The starting design is an 87-residue minibinder that sits against its target, a peptidylprolyl isomerase, mainly through its second helix, with help from nearby loops and the third helix.

Target sequence: MSQVEIQRITPGDGKTFPKTGDLVSIHYVGTLENGKKFDSSRDRGKPFQTNIGVGQVIKGWDEAIPKLSLGEVARLTIPGPLAYGSRGFPGLIPPNATLIFEVELLGIN

Starting design: MSEEERKEFIEKLKELEKYLEEKLEEAEEEGKKPQIPFIELFQKILEVYDLLVENEEEFAEILVNIQTVENAKKLLKIVRKALKKLQ

Folding the sequences together gives this model.
Amino acid sequence: MSQVEIQRITPGDGKTFPKTGDLVSIHYVGTLENGKKFDSSRDRGKPFQTNIGVGQVIKGWDEAIPKLSLGEVARLTIPGPLAYGSRGFPGLIPPNATLIFEVELLGIN
Amino acid sequence: MSEEERKEFIEKLKELEKYLEEKLEEAEEEGKKPQIPFIELFQKILEVYDLLVENEEEFAEILVNIQTVENAKKLLKIVRKALKKLQ
Repeated sequence: MSQVEIQRITPGDGKTFPKTGDLVSIHYVGTLENGKKFDSSRDRGKPFQTNIGVGQVIKGWDEAIPKLSLGEVARLTIPGPLAYGSRGFPGLIPPNATLIFEVELLGIN
Repeated sequence: MSEEERKEFIEKLKELEKYLEEKLEEAEEEGKKPQIPFIELFQKILEVYDLLVENEEEFAEILVNIQTVENAKKLLKIVRKALKKLQ
């Protein structure tokens, strides 16, 4: 079974976790396994906001972000089936690509 | 394609159209490049990819450069073309 691997880097408060449907504020940098960056909120200079657990982002985020507490920095290793699958985005995200996200959970609601 | 699938695709394409319109309007108002997170954009494109793409190489170039007004407008034009075909 495919699972997101979570490597904790900086602990959060250990108490406040996103619930399904919560609006989360996240800084992230996304790379392919070879280190090539494909997306970064930090390059845009503005946290990304999304409702979590409801399919607005890849399944790997919906499964992993609720397991982080407020303030946590973690590295997520997301296998292809929990990301963009066998289609990918030709020329950008290879088929079945594992994605690496370093995420910082800045806010919940 | 079933009528339910057609209706669902139209809804997804209209959502993508509105999303791109809003991003372009924000960019114009702020005098900045569009701010289009890939994690958000790719989620909106995934189920309608085959309706949008005629040439994969050209489409990839648009996505690689999506943080420009020129390429965001190209994608919006592609979305509108797909909507016209389905409606």

Binder I39 reaches into a hydrophobic pocket formed by target Y28, F48, V57, I58, W61 and F101. Farther along, the binder meets a target loop carrying Y84, R87, F89, P90 and L92. All structures and binding outcomes here are computed predictions, not measurements.

What do E40N and Y49F do, given that binder E40 in helix 2 touches target F48, and loop residue Y49 meets target R87, F89 and P90?

Result: Predicted binding is much weaker. Both replacements keep those partners, but binder I39 loses target I58, and binder Q43 no longer rests against target V57. Small shifts around the pocket may matter, though neither mutation can be singled out.

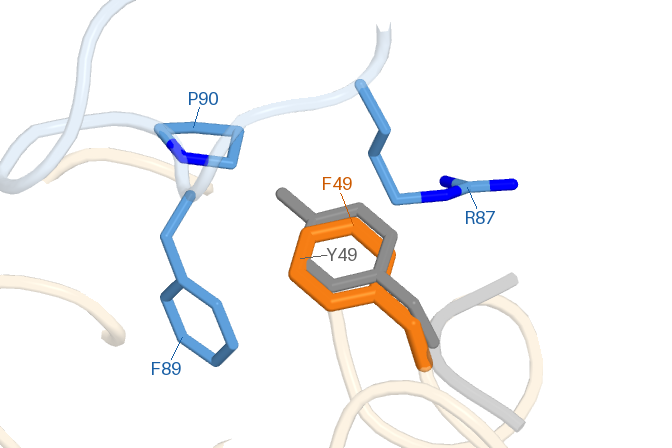
Y49F beside target R87, F89 and P90, with the old side chain gray, the new one orange and target residues blue. Each close-up shows one of several predicted models, with close polar atoms joined by dashes; the description keeps to bonds found in a majority of the models.

How do I39Y, Q43I and L46I fare in helix 2? I39 occupies the pocket, Q43 hydrogen-bonds to the backbone of target G55 and V57, and L46 touches target F89.

Result: Computed binding goes down. The tyrosine loses much of the pocket and the backbone hydrogen bond to target D39, suggesting a poor fit. Binder I43, whose side chain cannot hydrogen-bond, finds no lasting partner.

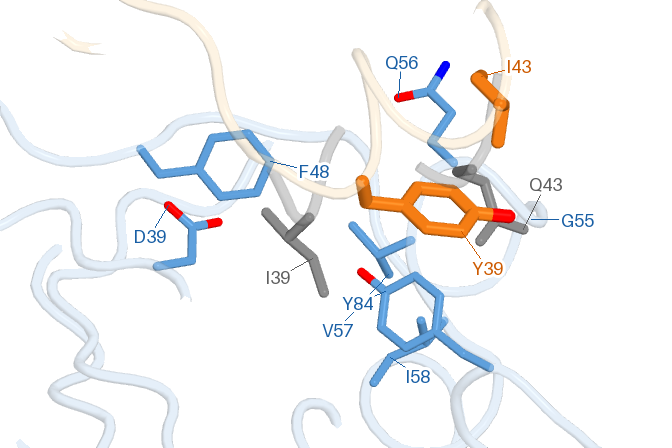
I39Y and Q43I with target D39, F48, G55, V57 and Y84.

What if I39Y and Q43V replace the same pocket residue and hydrogen-bonding glutamine, while V64W changes a helix 3 contact with target L92?

Result: This is a far poorer predicted binder. The tryptophan adds target K36, F38 and G91, but the tyrosine again misses much of the pocket and the valine makes no stable contact. Peripheral gains apparently cannot repay central losses.

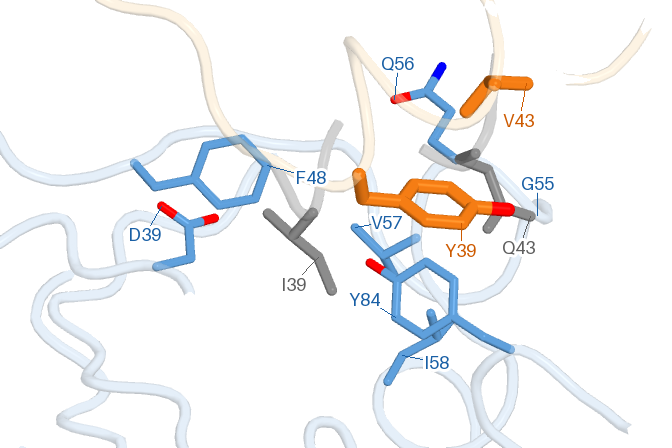
I39Y and Q43V with target D39, F48, Q56, V57 and Y84.

What happens with Q43Y and D50Y, which replace the glutamine bonded to target G55 and V57 and a loop aspartate salt-bridged to target R87?

Result: The pair is predicted to be very harmful. Binder Y43 hydrogen-bonds to the backbone of target V57 and I58, but the salt bridge disappears and binder I39 loses target Y28 and F101. The larger ring at 43 may unseat the helix.

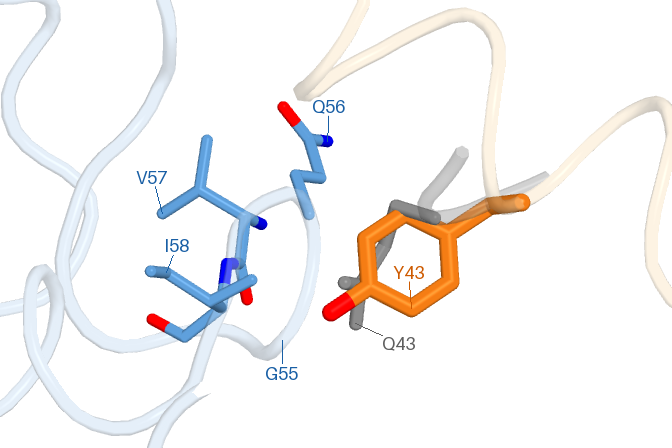
Q43Y beside target G55, Q56, V57 and I58.

And if Q43Y comes with E40F and L63M, at positions touching target F48 and, from helix 3, target L92?

Result: Computed binding falls sharply. Binder F40 keeps target F48, and binder M63 switches to target F89. The tyrosine lies along target G55 through I58 without the glutamine's hydrogen bonds, which plausibly contributes to the drop.

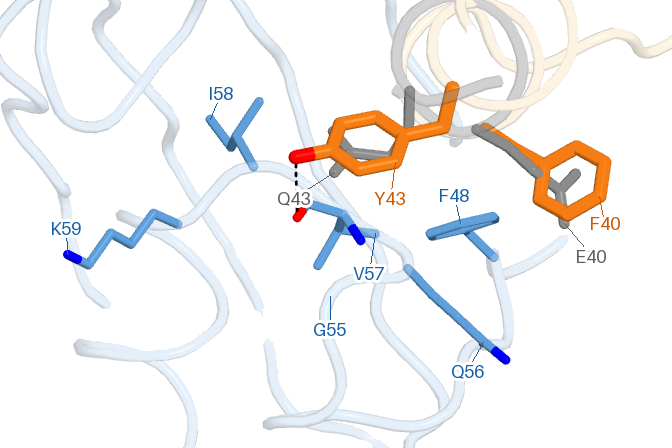
Q43Y and E40F with target F48 and G55 through K59.

What comes of E56L and A60V in helix 3, where E56 rests against target P90 and A60 only grazes target P90, G91 and L92?

Result: Predicted binding is weaker. The leucine keeps target P90 and the valine settles against target G91 and L92, while binder I39 loses target I58. The local contacts alone do not explain the decline.

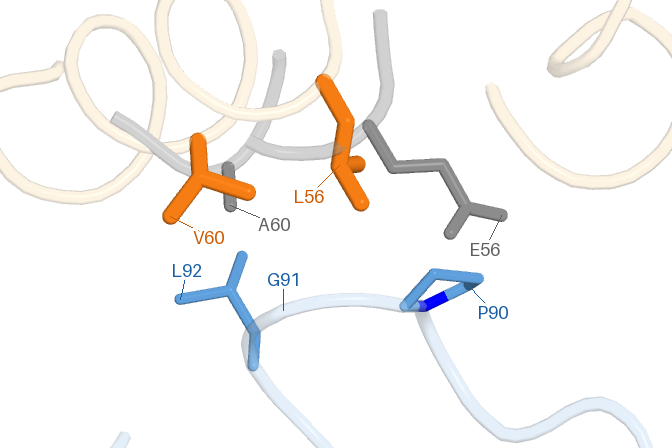
A60V and E56L beside target P90, G91 and L92.

How does A60V fare alongside P37Y and L46Y? Binder loop residue P37 touches target R44 and F48, and binder L46 touches target F89.

Result: The mutant is a poorer predicted binder. Binder Y37 gains a hydrogen bond to the backbone of target K46, and binder Y46 a backbone bond to target R87. These gains leave the outcome unexplained, although losing proline's rigidity just before helix 2 could be costly.

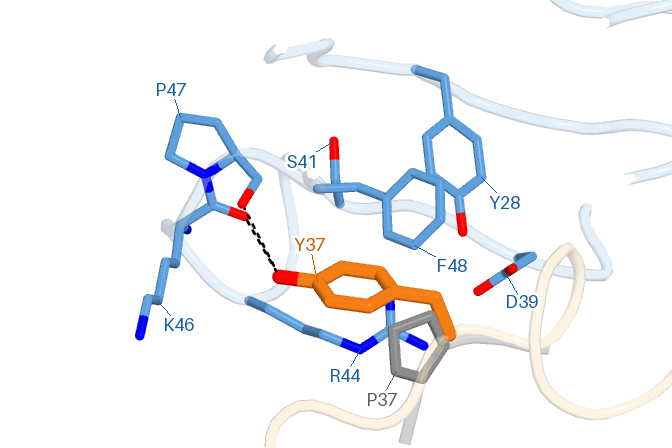
P37Y among target Y28, S41, R44, K46 and F48.

What about I39M, E40D and I45L, at helix 2 positions that contact the pocket, target F48 and target F89, respectively?

Result: Together they are predicted to be harmful. Binder D40 and L45 keep their partners, but the methionine loses target Y28 and I58. A flexible, unbranched chain may fill this pocket less snugly than isoleucine.

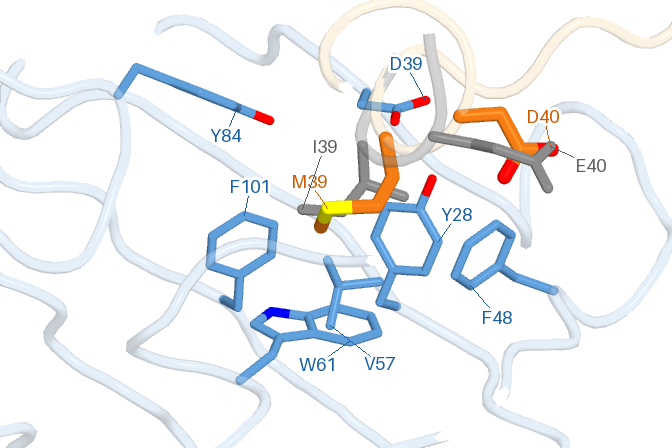
I39M and E40D with target Y28, F48, V57, W61 and F101.

What follows from E40T and V64L, where the original residues touch target F48 and L92, respectively?

Result: Predicted binding is far weaker. The leucine still meets target L92, whereas the threonine leaves target F48 and only brushes target Q56. Short and branched near the backbone, threonine may suit both this contact and the helix poorly.

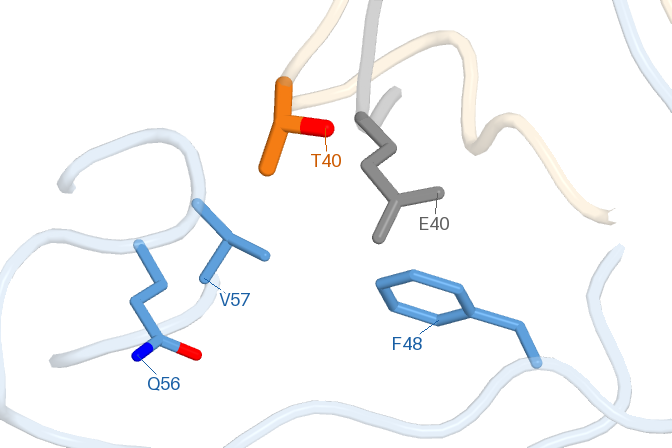
E40T near target F48, Q56 and V57.

How do F38M and I39F play out in helix 2? Binder F38 lies against target F38 and D39, next to the pocket-filling isoleucine.

Result: Computed binding goes down steeply. The methionine keeps target D39 but loses target F38, and the new phenylalanine lacks contact with target I58 and F101. The pocket seems to select for shape as well as hydrophobicity.

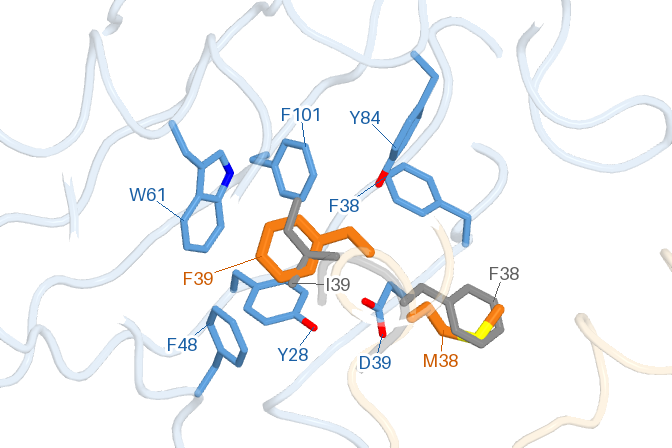
I39F and F38M with target Y28, F38, D39, W61 and F101.

What do F38L and V64K bring, replacing the ring against target F38 and D39 and the valine against target L92?

Result: Predicted binding is much stronger, and this mutant replaces the starting design as the current lead. Binder L38 keeps the backbone hydrogen bond to target D39, and binder K64 touches target L92. The contacts do not explain the gain. Leucine may fit more easily, or lysine may suit a partly exposed edge, but neither is tested alone.

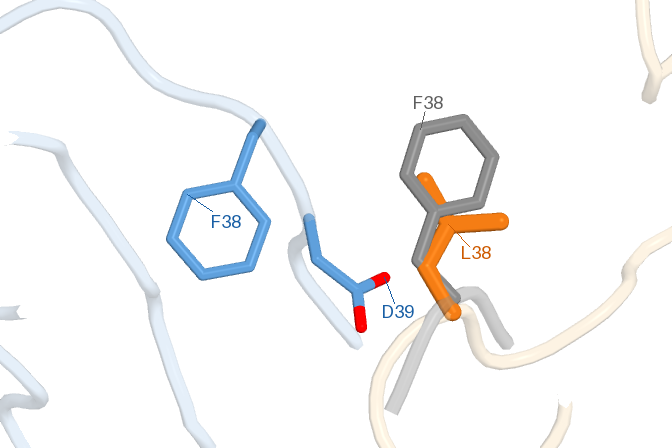
F38L beside target F38 and D39.

On this background, what do F42L, L46Y and V48I do? In helix 2, F42 touches target Y84, F89 and I93, and L46 touches target Y84, R87 and F89. Binder loop residue V48 has no regular partner.

Result: Computed binding goes up, and all three mutations join the current lead. Binder Y46 hydrogen-bonds to the backbone of target Y84 and makes a backbone bond to target R87. Binder L42 meets target Y84, F89 and L92, while I48 stays out of contact. The added bonds may outweigh the loss of binder D50's salt bridge, though L46Y also appeared in an earlier, weaker mutant.

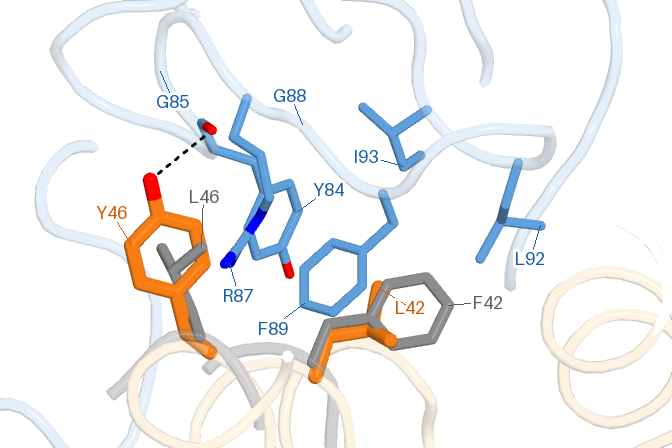
L46Y and F42L with target Y84, R87, F89, L92 and I93.

What is the effect of E30H, L38K and L42P? Binder E30 in helix 1 has no stable target contact, L38 meets target D39, and L42 meets target Y84, F89 and L92.

Result: This is a much poorer predicted binder than the current lead. The histidine stays unengaged and the lysine keeps target D39, but binder Y46 and Y49 both lose target F89. Proline, lacking a backbone hydrogen-bond donor, probably distorts helix 2.

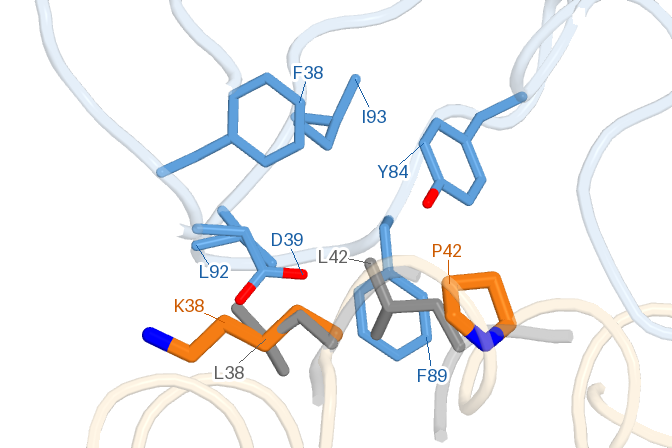
L38K and L42P with target D39, Y84, F89 and L92.

What if E40F and Q43F replace the glutamate against target F48 and the glutamine bonded to target G55 and V57?

Result: Predicted binding weakens. Both rings find contacts, binder F40 with target F48 and binder F43 with target G55 through I58. Phenylalanine cannot reproduce the glutamine's hydrogen bonds, however, which is a likely cost.

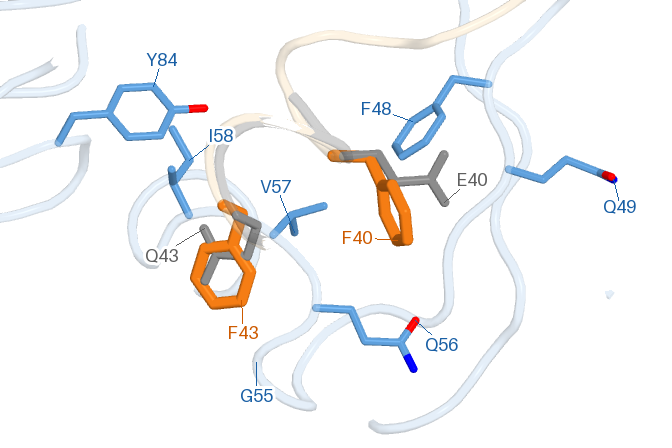
Q43F and E40F with target F48, G55, Q56, V57 and I58.

How do the charge changes E30K and I45E fare, at the unengaged helix 1 position and a helix 2 contact with target F89?

Result: They are predicted to be harmless, with binding about the same, and are not carried forward. Binder K30 comes near the similarly charged target K46, while binder E45 still touches target F89, perhaps through the nonpolar stem of its side chain.

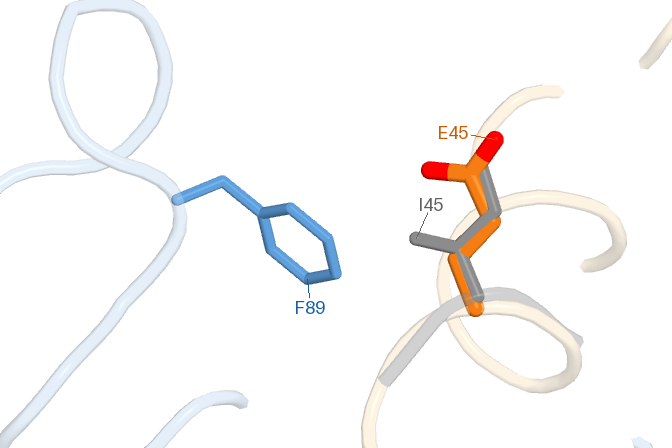
I45E beside target F89.

What happens with Q35W, I45W and E56V? Binder loop residue Q35 hydrogen-bonds to the backbone of target R44, while I45 and E56 touch target F89 and P90, respectively.

Result: Computed binding drops greatly. Binder W35 spreads over target S40, S41, R44 and K46 without that hydrogen bond, and binder P37 loses target R44. The other two positions keep their partners, so the disturbed loop may be responsible.

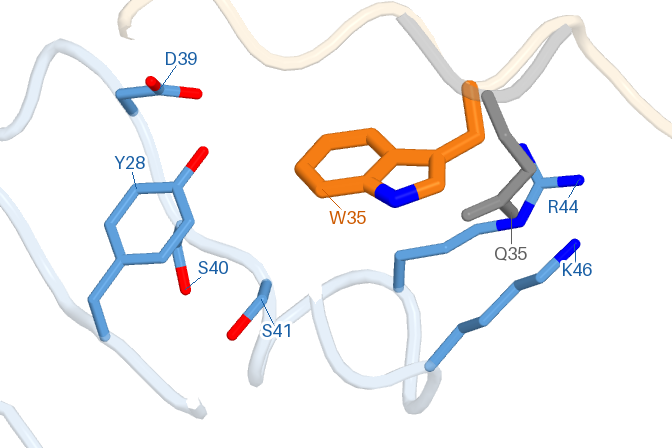
Q35W among target S40, S41, R44 and K46.

What do L42F and Y46M do, restoring phenylalanine where leucine meets target Y84, F89 and L92, and replacing the tyrosine bonded to target Y84 and R87?

Result: The combination is predicted to be harmful, so the current lead stays. Binder F42 adds target I93 and binder D50 regains its salt bridge, but the methionine makes neither hydrogen bond. This suggests that those bonds matter, without separating the two positions.

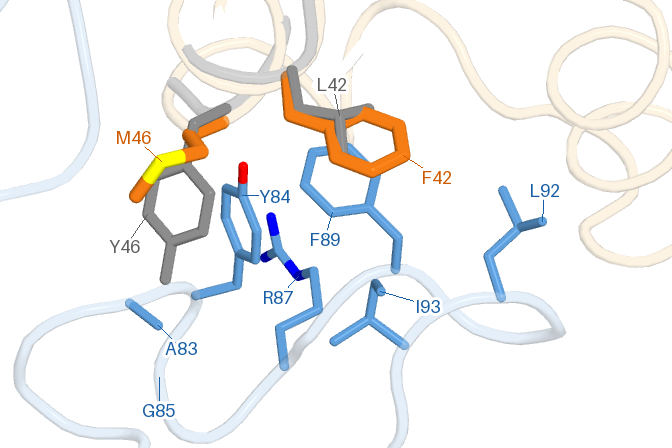
Y46M and L42F with target Y84, R87, F89, L92 and I93.

The best design overall carries F38L, F42L, L46Y, V48I and V64K. Its predicted binding is much stronger than the starting design's, and its interface is modelled with confidence.

Final design: MSEEERKEFIEKLKELEKYLEEKLEEAEEEGKKPQIPLIELLQKIYEIYDLLVENEEEFAEILKNIQTVENAKKLLKIVRKALKKLQ

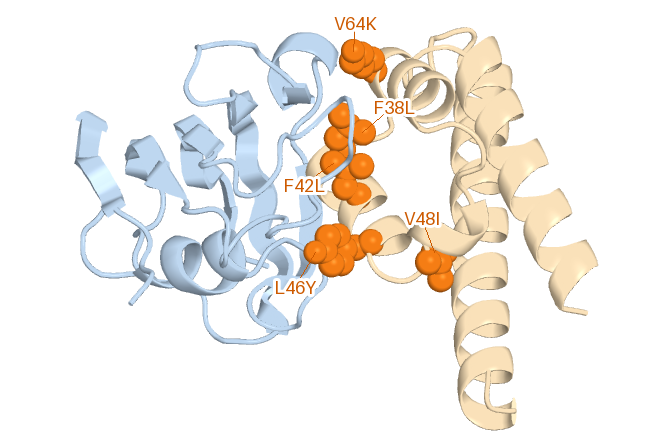
The whole final complex, with the target pale blue, the binder pale orange and side chains that differ from the start as orange spheres.

Against this target, the predictions favor a helix that places isoleucine at binder position 39 in the hydrophobic pocket, glutamate at 40 against target F48, and glutamine at 43 within hydrogen-bonding reach of the target backbone at G55 and V57. They also favor leucine at 38 together with lysine at 64, and leucine at 42 with tyrosine at 46 along the target loop bearing Y84 and F89. Those preferences come from combined mutations, so individual contributions remain uncertain. Binder positions 30 and 45 appear to tolerate a change of charge.

The predictions disfavor mutants with aromatic residues or methionine at 39, hydrophobic or aromatic residues at 43, proline within helix 2, or large rings at loop positions 35 and 37. Keeping the pocket snugly filled and the hydrogen bonds to the target backbone intact appears to count for more than adding contacts around the rim.